Nanobody design against a DUF192 domain-containing protein

The target was a DUF192 domain-containing protein from the Terrabacteria group, possibly one domain of a longer chain. Its site consisted of a largely hydrophobic loop, a second loop and a helix bearing charged side chains.

Target sequence: MIHESRVTSHVIARFAAILAIAGMLASTPVHAAVTFKRGILTITQGKVRAFLNVEVADTEESRAQGLGNRTSLASNAGMLFIFEITGVWAFWMKDTLIPLTVAFIDEQWGIVDLIDMTVEKDPQHPSIIYKAAKPALYALEVNQGFFRRKNMTVGAKVVYTPR

Starting nanobody: QVQLQESGGGLVQAGGSLRLSCAASGRALSLYITGWFRQAPGKEREFVAAISGSGGYTYDADSVKGRFAISRDNAKNTVYLQMNSLKPEDTAVYYCAAGLGPGAPPSEEQYNYWGQGTQVTVSS

Co-folded model of the target and the binder:
Amino acid sequence: MIHESRVTSHVIARFAAILAIAGMLASTPVHAAVTFKRGILTITQGKVRAFLNVEVADTEESRAQGLGNRTSLASNAGMLFIFEITGVWAFWMKDTLIPLTVAFIDEQWGIVDLIDMTVEKDPQHPSIIYKAAKPALYALEVNQGFFRRKNMTVGAKVVYTPR
Amino acid sequence: QVQLQESGGGLVQAGGSLRLSCAASGRALSLYITGWFRQAPGKEREFVAAISGSGGYTYDADSVKGRFAISRDNAKNTVYLQMNSLKPEDTAVYYCAAGLGPGAPPSEEQYNYWGQGTQVTVSS
């Protein structure tokens, strides 16, 4: 175990919030990396079905990291965001280098909104907020175009199977 | 839903200090990003500071950096703005706001719930 001798909680919080650069700290190796739980999503609408291998963002830290600094996302992969309360959630594309779609999902695991999110001209300083049109308890980020390619729209149902 | 009530505003001389409070009811503020905004007469409302639900992250506007500090007390369901080295330019109505992230804390669009505001007046 490596001793953390120079970092305090307020320093970490200030640094992460101001720079919003995940993993860009010069001597980072002494910090625990953000980790994600894993699972499978089965998405259905009528006779159409799709499967995704998901990483799960269910803490403040993991949700803030999201898919930041990823240079690719496999066609059958995504990130499931789990929130503590149902509400009108807002997303941004900070440090996000690939085009995404966010699906907002209600308490009954129904997709209630789909929003395409574009790579910012300057990802470190995003200017666009993507806000759910309806209250959601979950969100799913996937490669942009995923739902169109699967012929799925608002109203699709999601089953989450934790691994 | 959460309801927010600001307090602690008033008249203070330049160089002085004030602490604003944002007390919440209905839901725990630990579920929200909580921010302070201010609006001077004839100006657009501007971001001042914000704190994450856990308190692990804080955000400050450049104009108040080093002078203002945001904090939270979850037992009292309250967020504070400590304002030091106050300047006449800090005169404004200060609003508390709460929103659901992981969005952009400086953006007003992030915040779904707003208090009524408290007046801060800094005399020269």

All structures and binding outcomes here came from computation, and none was measured. Residues are numbered sequentially along each chain, not by an antibody scheme.

At the start, the binder's CDR1 rested on target Ile85, and CDR2 hydrogen bonded to target Glu60 on the helix. CDR3 followed the target loop from Phe83 to Trp92 and reached Ile129 and Lys131. Each mutant was made from the working design, the best one so far, and compared with it.

Changing binder Glu109 to Trp, in CDR3, gave a large predicted loss. The backbone hydrogen bond to target Lys131 survived, and the indole added packing on target Ile129. The pose shifted, bringing binder Tyr57 onto target Ala64 and binder Tyr59 onto target Glu4. These added contacts did not explain the loss.

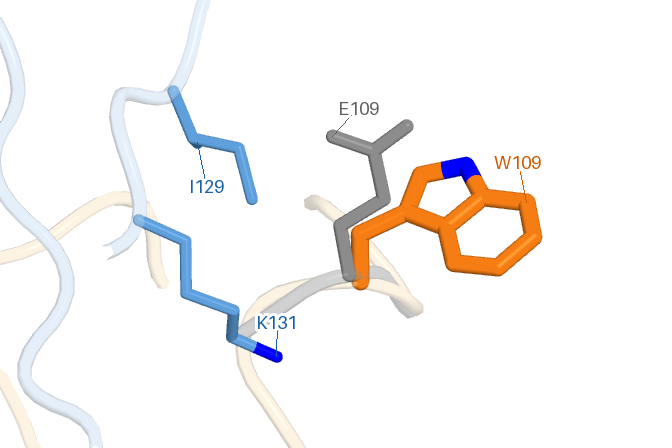
Binder Glu109 to Trp beside target Ile129 and Lys131, with the old side chain gray, the new one orange and target residues blue. These views use one predicted model apiece and draw its polar contacts as dashes; only those that persist from model to model count as bonds in the text.

The CDR3 mutant Leu100 to Ile with Gly101 to Val scored far below the working design. Leu100 had lain against target Ile85, Gly87 and Trp89, its backbone hydrogen bonded to that of Ala90, while Gly101 only grazed the loop. The mutant could not be placed reliably. Adjacent beta-branched residues may have crowded this close approach, though their effects were not separated.

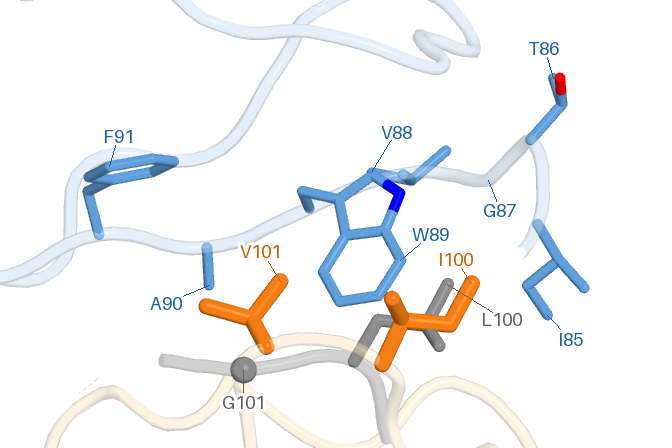
Binder Leu100 to Ile and Gly101 to Val, laid onto the earlier pose beside target residues Ile85 through Phe91.

With binder Asn112 to Phe, in CDR3, the modelled interface deteriorated. Asparagine had only brushed target Val88 and Lys131, whereas the ring packed against Val88. The pose shifted, however, and binder Gly103 lost its backbone hydrogen bond to target Ala90, while binder Ala104 left target Ile129. The new contact may not have repaid that disturbance.

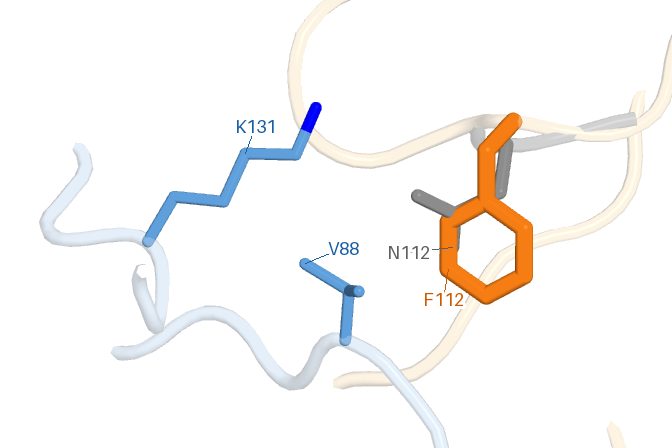
Binder Asn112 to Phe near target Val88 and Lys131.

Binder Gly101 to Pro was far inferior by the score. Glycine had made only glancing contact with target Phe83, Trp89 and Ala90, yet its replacement left no dependable pose. Together with the valine mutant, this suggested that CDR3 needed glycine's small size or backbone freedom here.

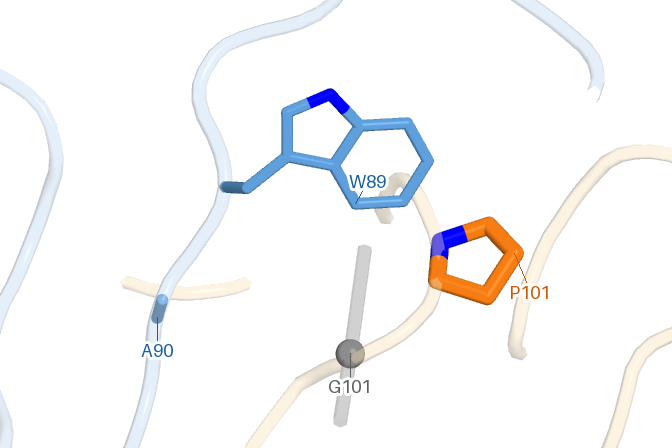
Binder Gly101 to Pro near target Trp89 and Ala90.

In CDR2, binder Ser52 to Ala brought a large predicted loss. Removing the hydroxyl removed a hydrogen bond to target Glu60, which alanine hardly reached, and the pose moved. A carboxylate enclosed by an interface needs donors in place of water, which probably made this small group so valuable.

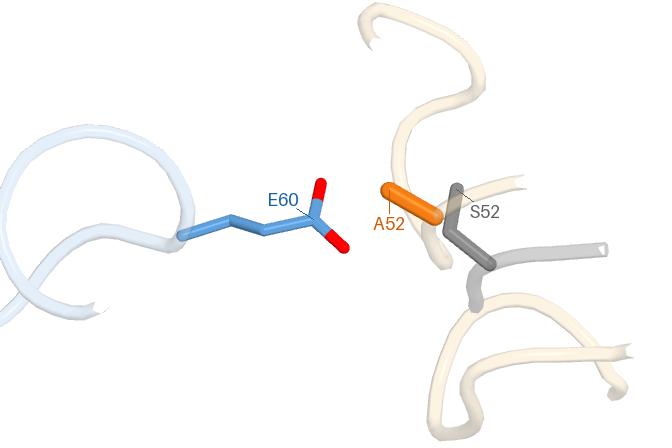
Binder Ser52 to Ala beside target Glu60.

Combining Tyr57 to Lys in CDR2 with Asn112 to His in CDR3 made the modelled interface deteriorate sharply. The binder took a different pose. Tyrosine had packed against target Ala17 and Glu60, whereas lysine sat near the like charge of target Arg6. Histidine lay on target Ile85 and Trp89. Repulsion may have contributed, but neither change was tested alone.

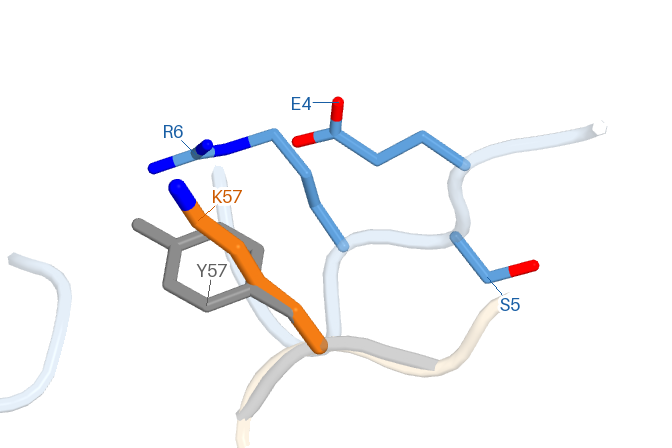
Binder Tyr57 to Lys near target Glu4, Ser5 and Arg6, with the old binder laid onto the new pose.

The CDR1 mutant Leu31 to Met with Tyr32 to Ala scored far below the working design. Both original side chains had leaned on target Ile85, and the mutant had no trustworthy placement. A flexible chain and a methyl group perhaps covered this hydrophobic residue too poorly.

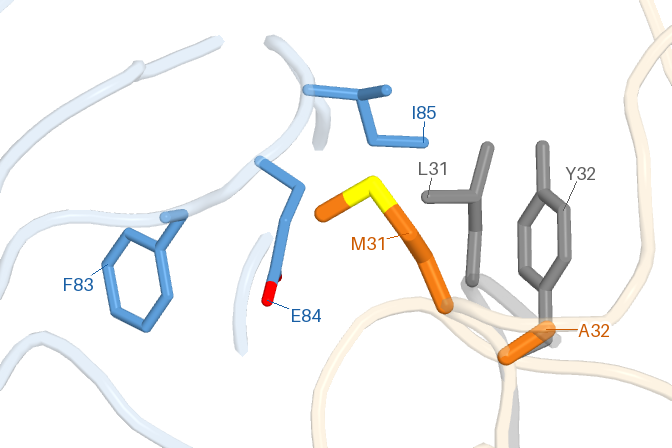
Binder Leu31 to Met and Tyr32 to Ala, laid onto the earlier pose beside target Phe83, Glu84 and Ile85.

Binder Leu100 to Thr produced a large predicted loss. Where leucine had fitted against target Ile85, Gly87 and Trp89, threonine left the pose uncertain. Being shorter, polar and beta-branched, it probably could not fill that nonpolar surface. The isoleucine tried earlier shared its branching, so shape may have mattered as well as polarity.

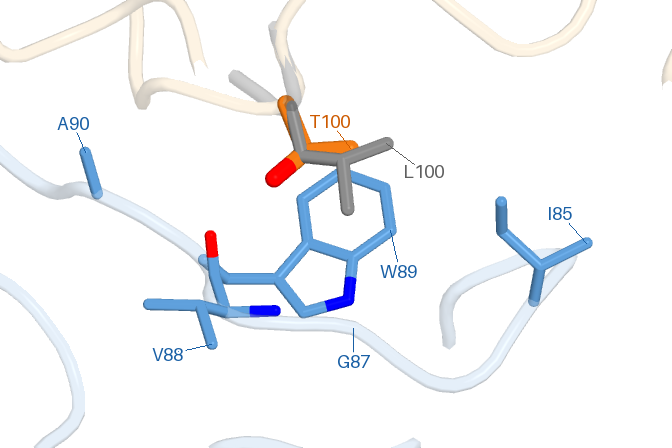
Binder Leu100 to Thr, laid onto the earlier pose beside target Ile85, Gly87, Val88, Trp89 and Ala90.

The CDR3 mutant Pro102 to Tyr was inferior by the score. Proline had nestled against target Arg63, Phe83 and Phe91. In a shifted pose, tyrosine lay instead along Glu60, Arg63 and Ala64 of the target helix, keeping a backbone hydrogen bond to Trp92 and adding one to Ala90. Giving up the aromatic packing, or proline's rigidity, may have outweighed these additions.

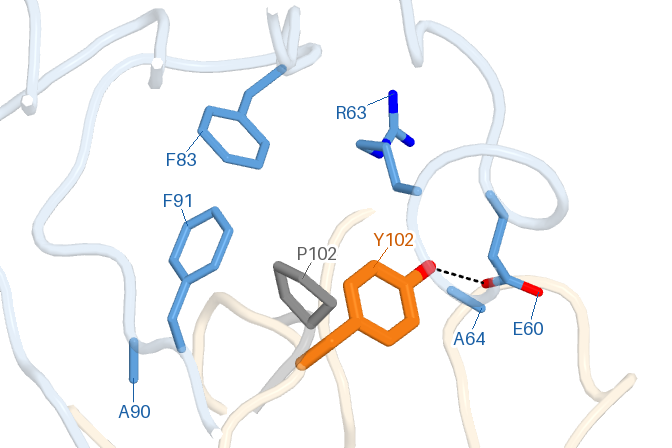
Binder Pro102 to Tyr among target Glu60, Arg63, Ala64, Phe83, Ala90 and Phe91.

Pairing Leu31 to Tyr in CDR1 with Tyr57 to Phe in CDR2 gave a predicted gain, and this mutant replaced the starting nanobody as the working design. Tyr31 kept the contact with target Ile85 and extended it to Glu84. As the pose shifted, Phe57 left target Ala17 and covered Glu60, Glu61 and Ala64. Flat rings can rest on the nonpolar stems of glutamates, which might have helped at either position; the credit could not be divided.

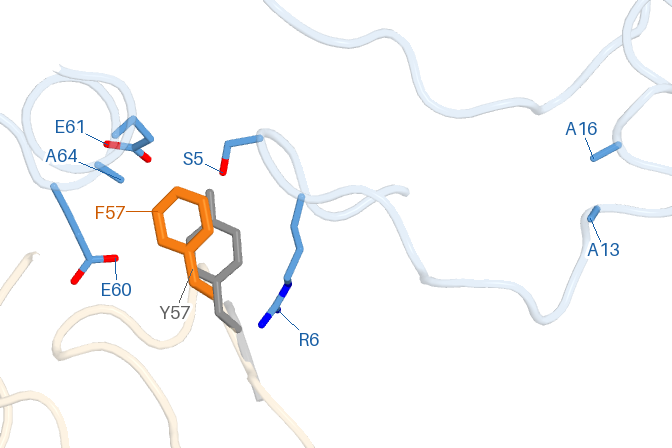
Binder Tyr57 to Phe, with target residues including Glu60, Glu61 and Ala64.

Binder Ala104 to Val, in CDR3, scored above the working design and was carried forward. Alanine had packed against target Trp92 and Ile129, but valine only skimmed Trp92. The pose shifted so that binder Pro105 met target Ile129 and binder Pro106 met target Trp92. Meanwhile binder Pro102 lost target Phe83 and its hydrogen bond to Trp92, and binder Gly103 lost its bond to target Ala90. The benefit may have come from resettling the loop, but the contacts gave no clear reason.

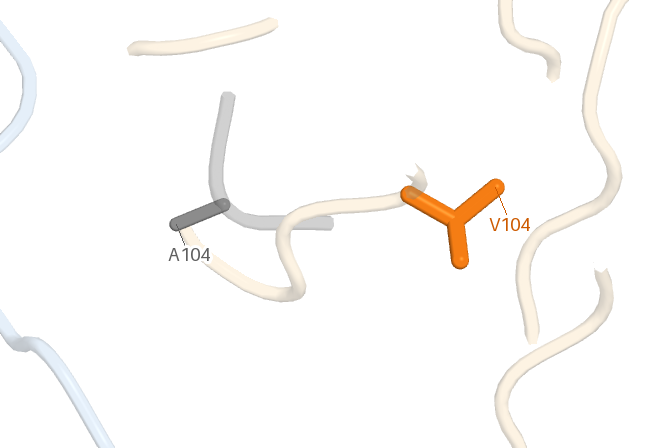
Binder Ala104 to Val, with the old binder laid onto the new pose and no target residue close enough to draw.

A predicted loss followed from binder Asn112 to Asp. By now the asparagine hydrogen bonded to target Lys131 and the backbone of target Val88. Aspartate formed a salt bridge with Lys131 in a shifted pose but lost the Val88 bond. Since no replacement here had helped, a small neutral amide, able to donate and accept, seemed the better fit.

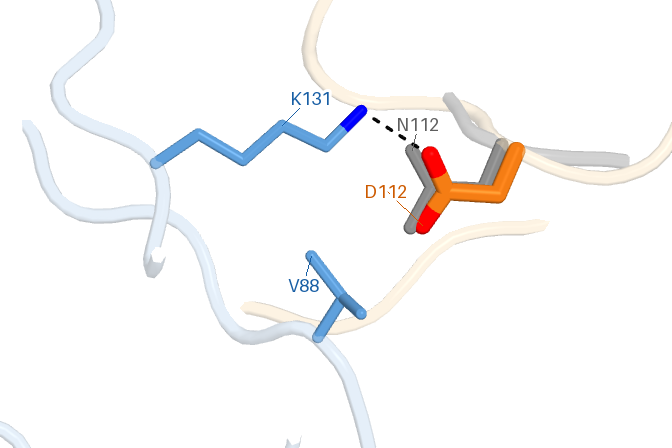
Binder Asn112 to Asp near target Val88 and Lys131.

Binder Pro105 to Ser, in CDR3, scored about level with the working design and was not kept. Serine retained proline's contact with target Trp92 but not with Ile129, suggesting that the ring was dispensable.

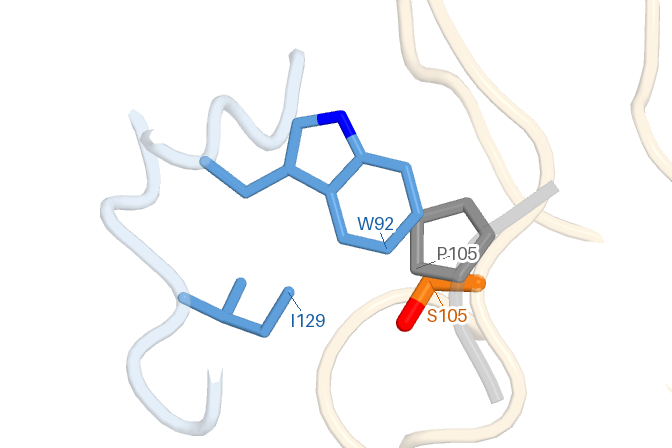
Binder Pro105 to Ser beside target Trp92 and Ile129.

With binder Pro105 to Gly, the modelled interface improved, and the change entered the working design. Glycine gave up target Ile129 and scarcely met Trp92. However, binder Pro102 gained packing on target Ala90 and Trp92, and binder Gln110 reached target Ile129. Binder Pro102 also left target Arg63, binder Pro106 left target Trp92, and binder Asn112 lost its bond to target Val88. Backbone freedom beyond serine's may have let the neighbours settle better.

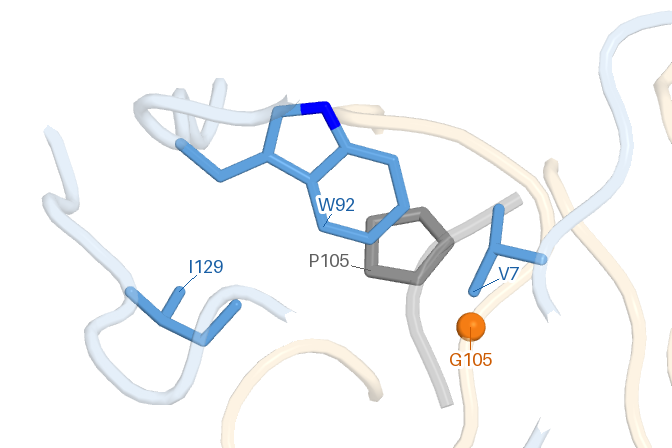
Binder Pro105 to Gly near target Val7, Trp92 and Ile129.

The CDR1 mutant Tyr31 to Trp with Tyr32 to His was inferior by the score. Position 31 still lay against target Glu84 and Ile85, and position 32 still only grazed Ile85. The contacts did not reveal which change was responsible, or why.

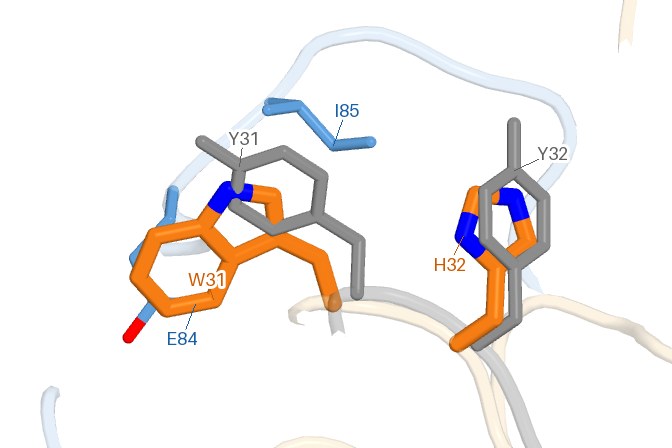
Binder Tyr31 to Trp and Tyr32 to His beside target Glu84 and Ile85.

Changing binder Phe57 to Arg left the score about unchanged, and phenylalanine stayed. The ring's packing on target Glu60, Glu61 and Ala64 disappeared, and arginine found no consistent partner in the shifted pose. This argued that the ring was not essential, and cautioned against blaming positive charge alone for the earlier lysine mutant.

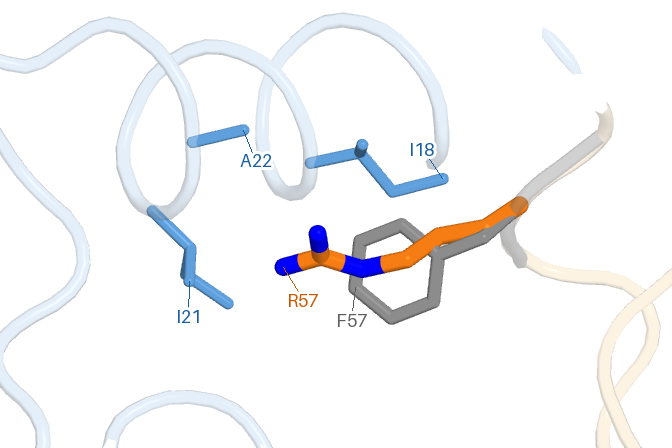
Binder Phe57 to Arg near target Ile18, Ile21 and Ala22, with the old binder laid onto the new pose.

The best design overall carried Leu31 to Tyr, Tyr57 to Phe, Ala104 to Val and Pro105 to Gly. It scored far above the start, and its interface was predicted with confidence.

Final nanobody: QVQLQESGGGLVQAGGSLRLSCAASGRALSYYITGWFRQAPGKEREFVAAISGSGGFTYDADSVKGRFAISRDNAKNTVYLQMNSLKPEDTAVYYCAAGLGPGVGPSEEQYNYWGQGTQVTVSS

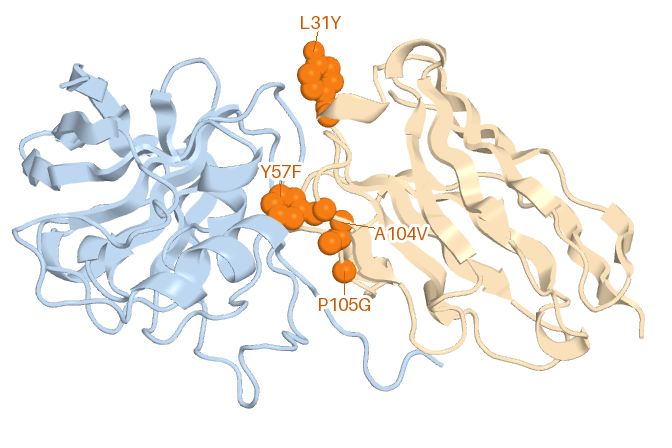
The final complex, with the target pale blue, the binder pale orange and side chains that differ from the start as orange spheres.

The predictions favored a binder that offered hydrogen bond donors to target Glu60, through the Ser52 hydroxyl, Ser54 and the Gly53 backbone. They also favored nonpolar cover for the target loop from Ile85 to Trp92, with leucine at binder position 100, glycine at 101 and proline at 102. Binder Arg27 and Tyr31 covered target Ile85, binder Ser107, Glu109 and Gln110 gathered on target Ile129, and the neutral amide of binder Asn112 bonded to target Lys131.

Within the binder, valine at 104 and glycine at 105 were preferred despite little direct contact, and position 57 accepted phenylalanine or arginine. The predictions disfavored removing the Ser52 hydroxyl, branching or stiffening positions 100 and 101, placing large aromatics at 102, 109 or 112, and putting an acid at 112. Both mutants that replaced Tyr32 also fared worse, though each changed position 31 too.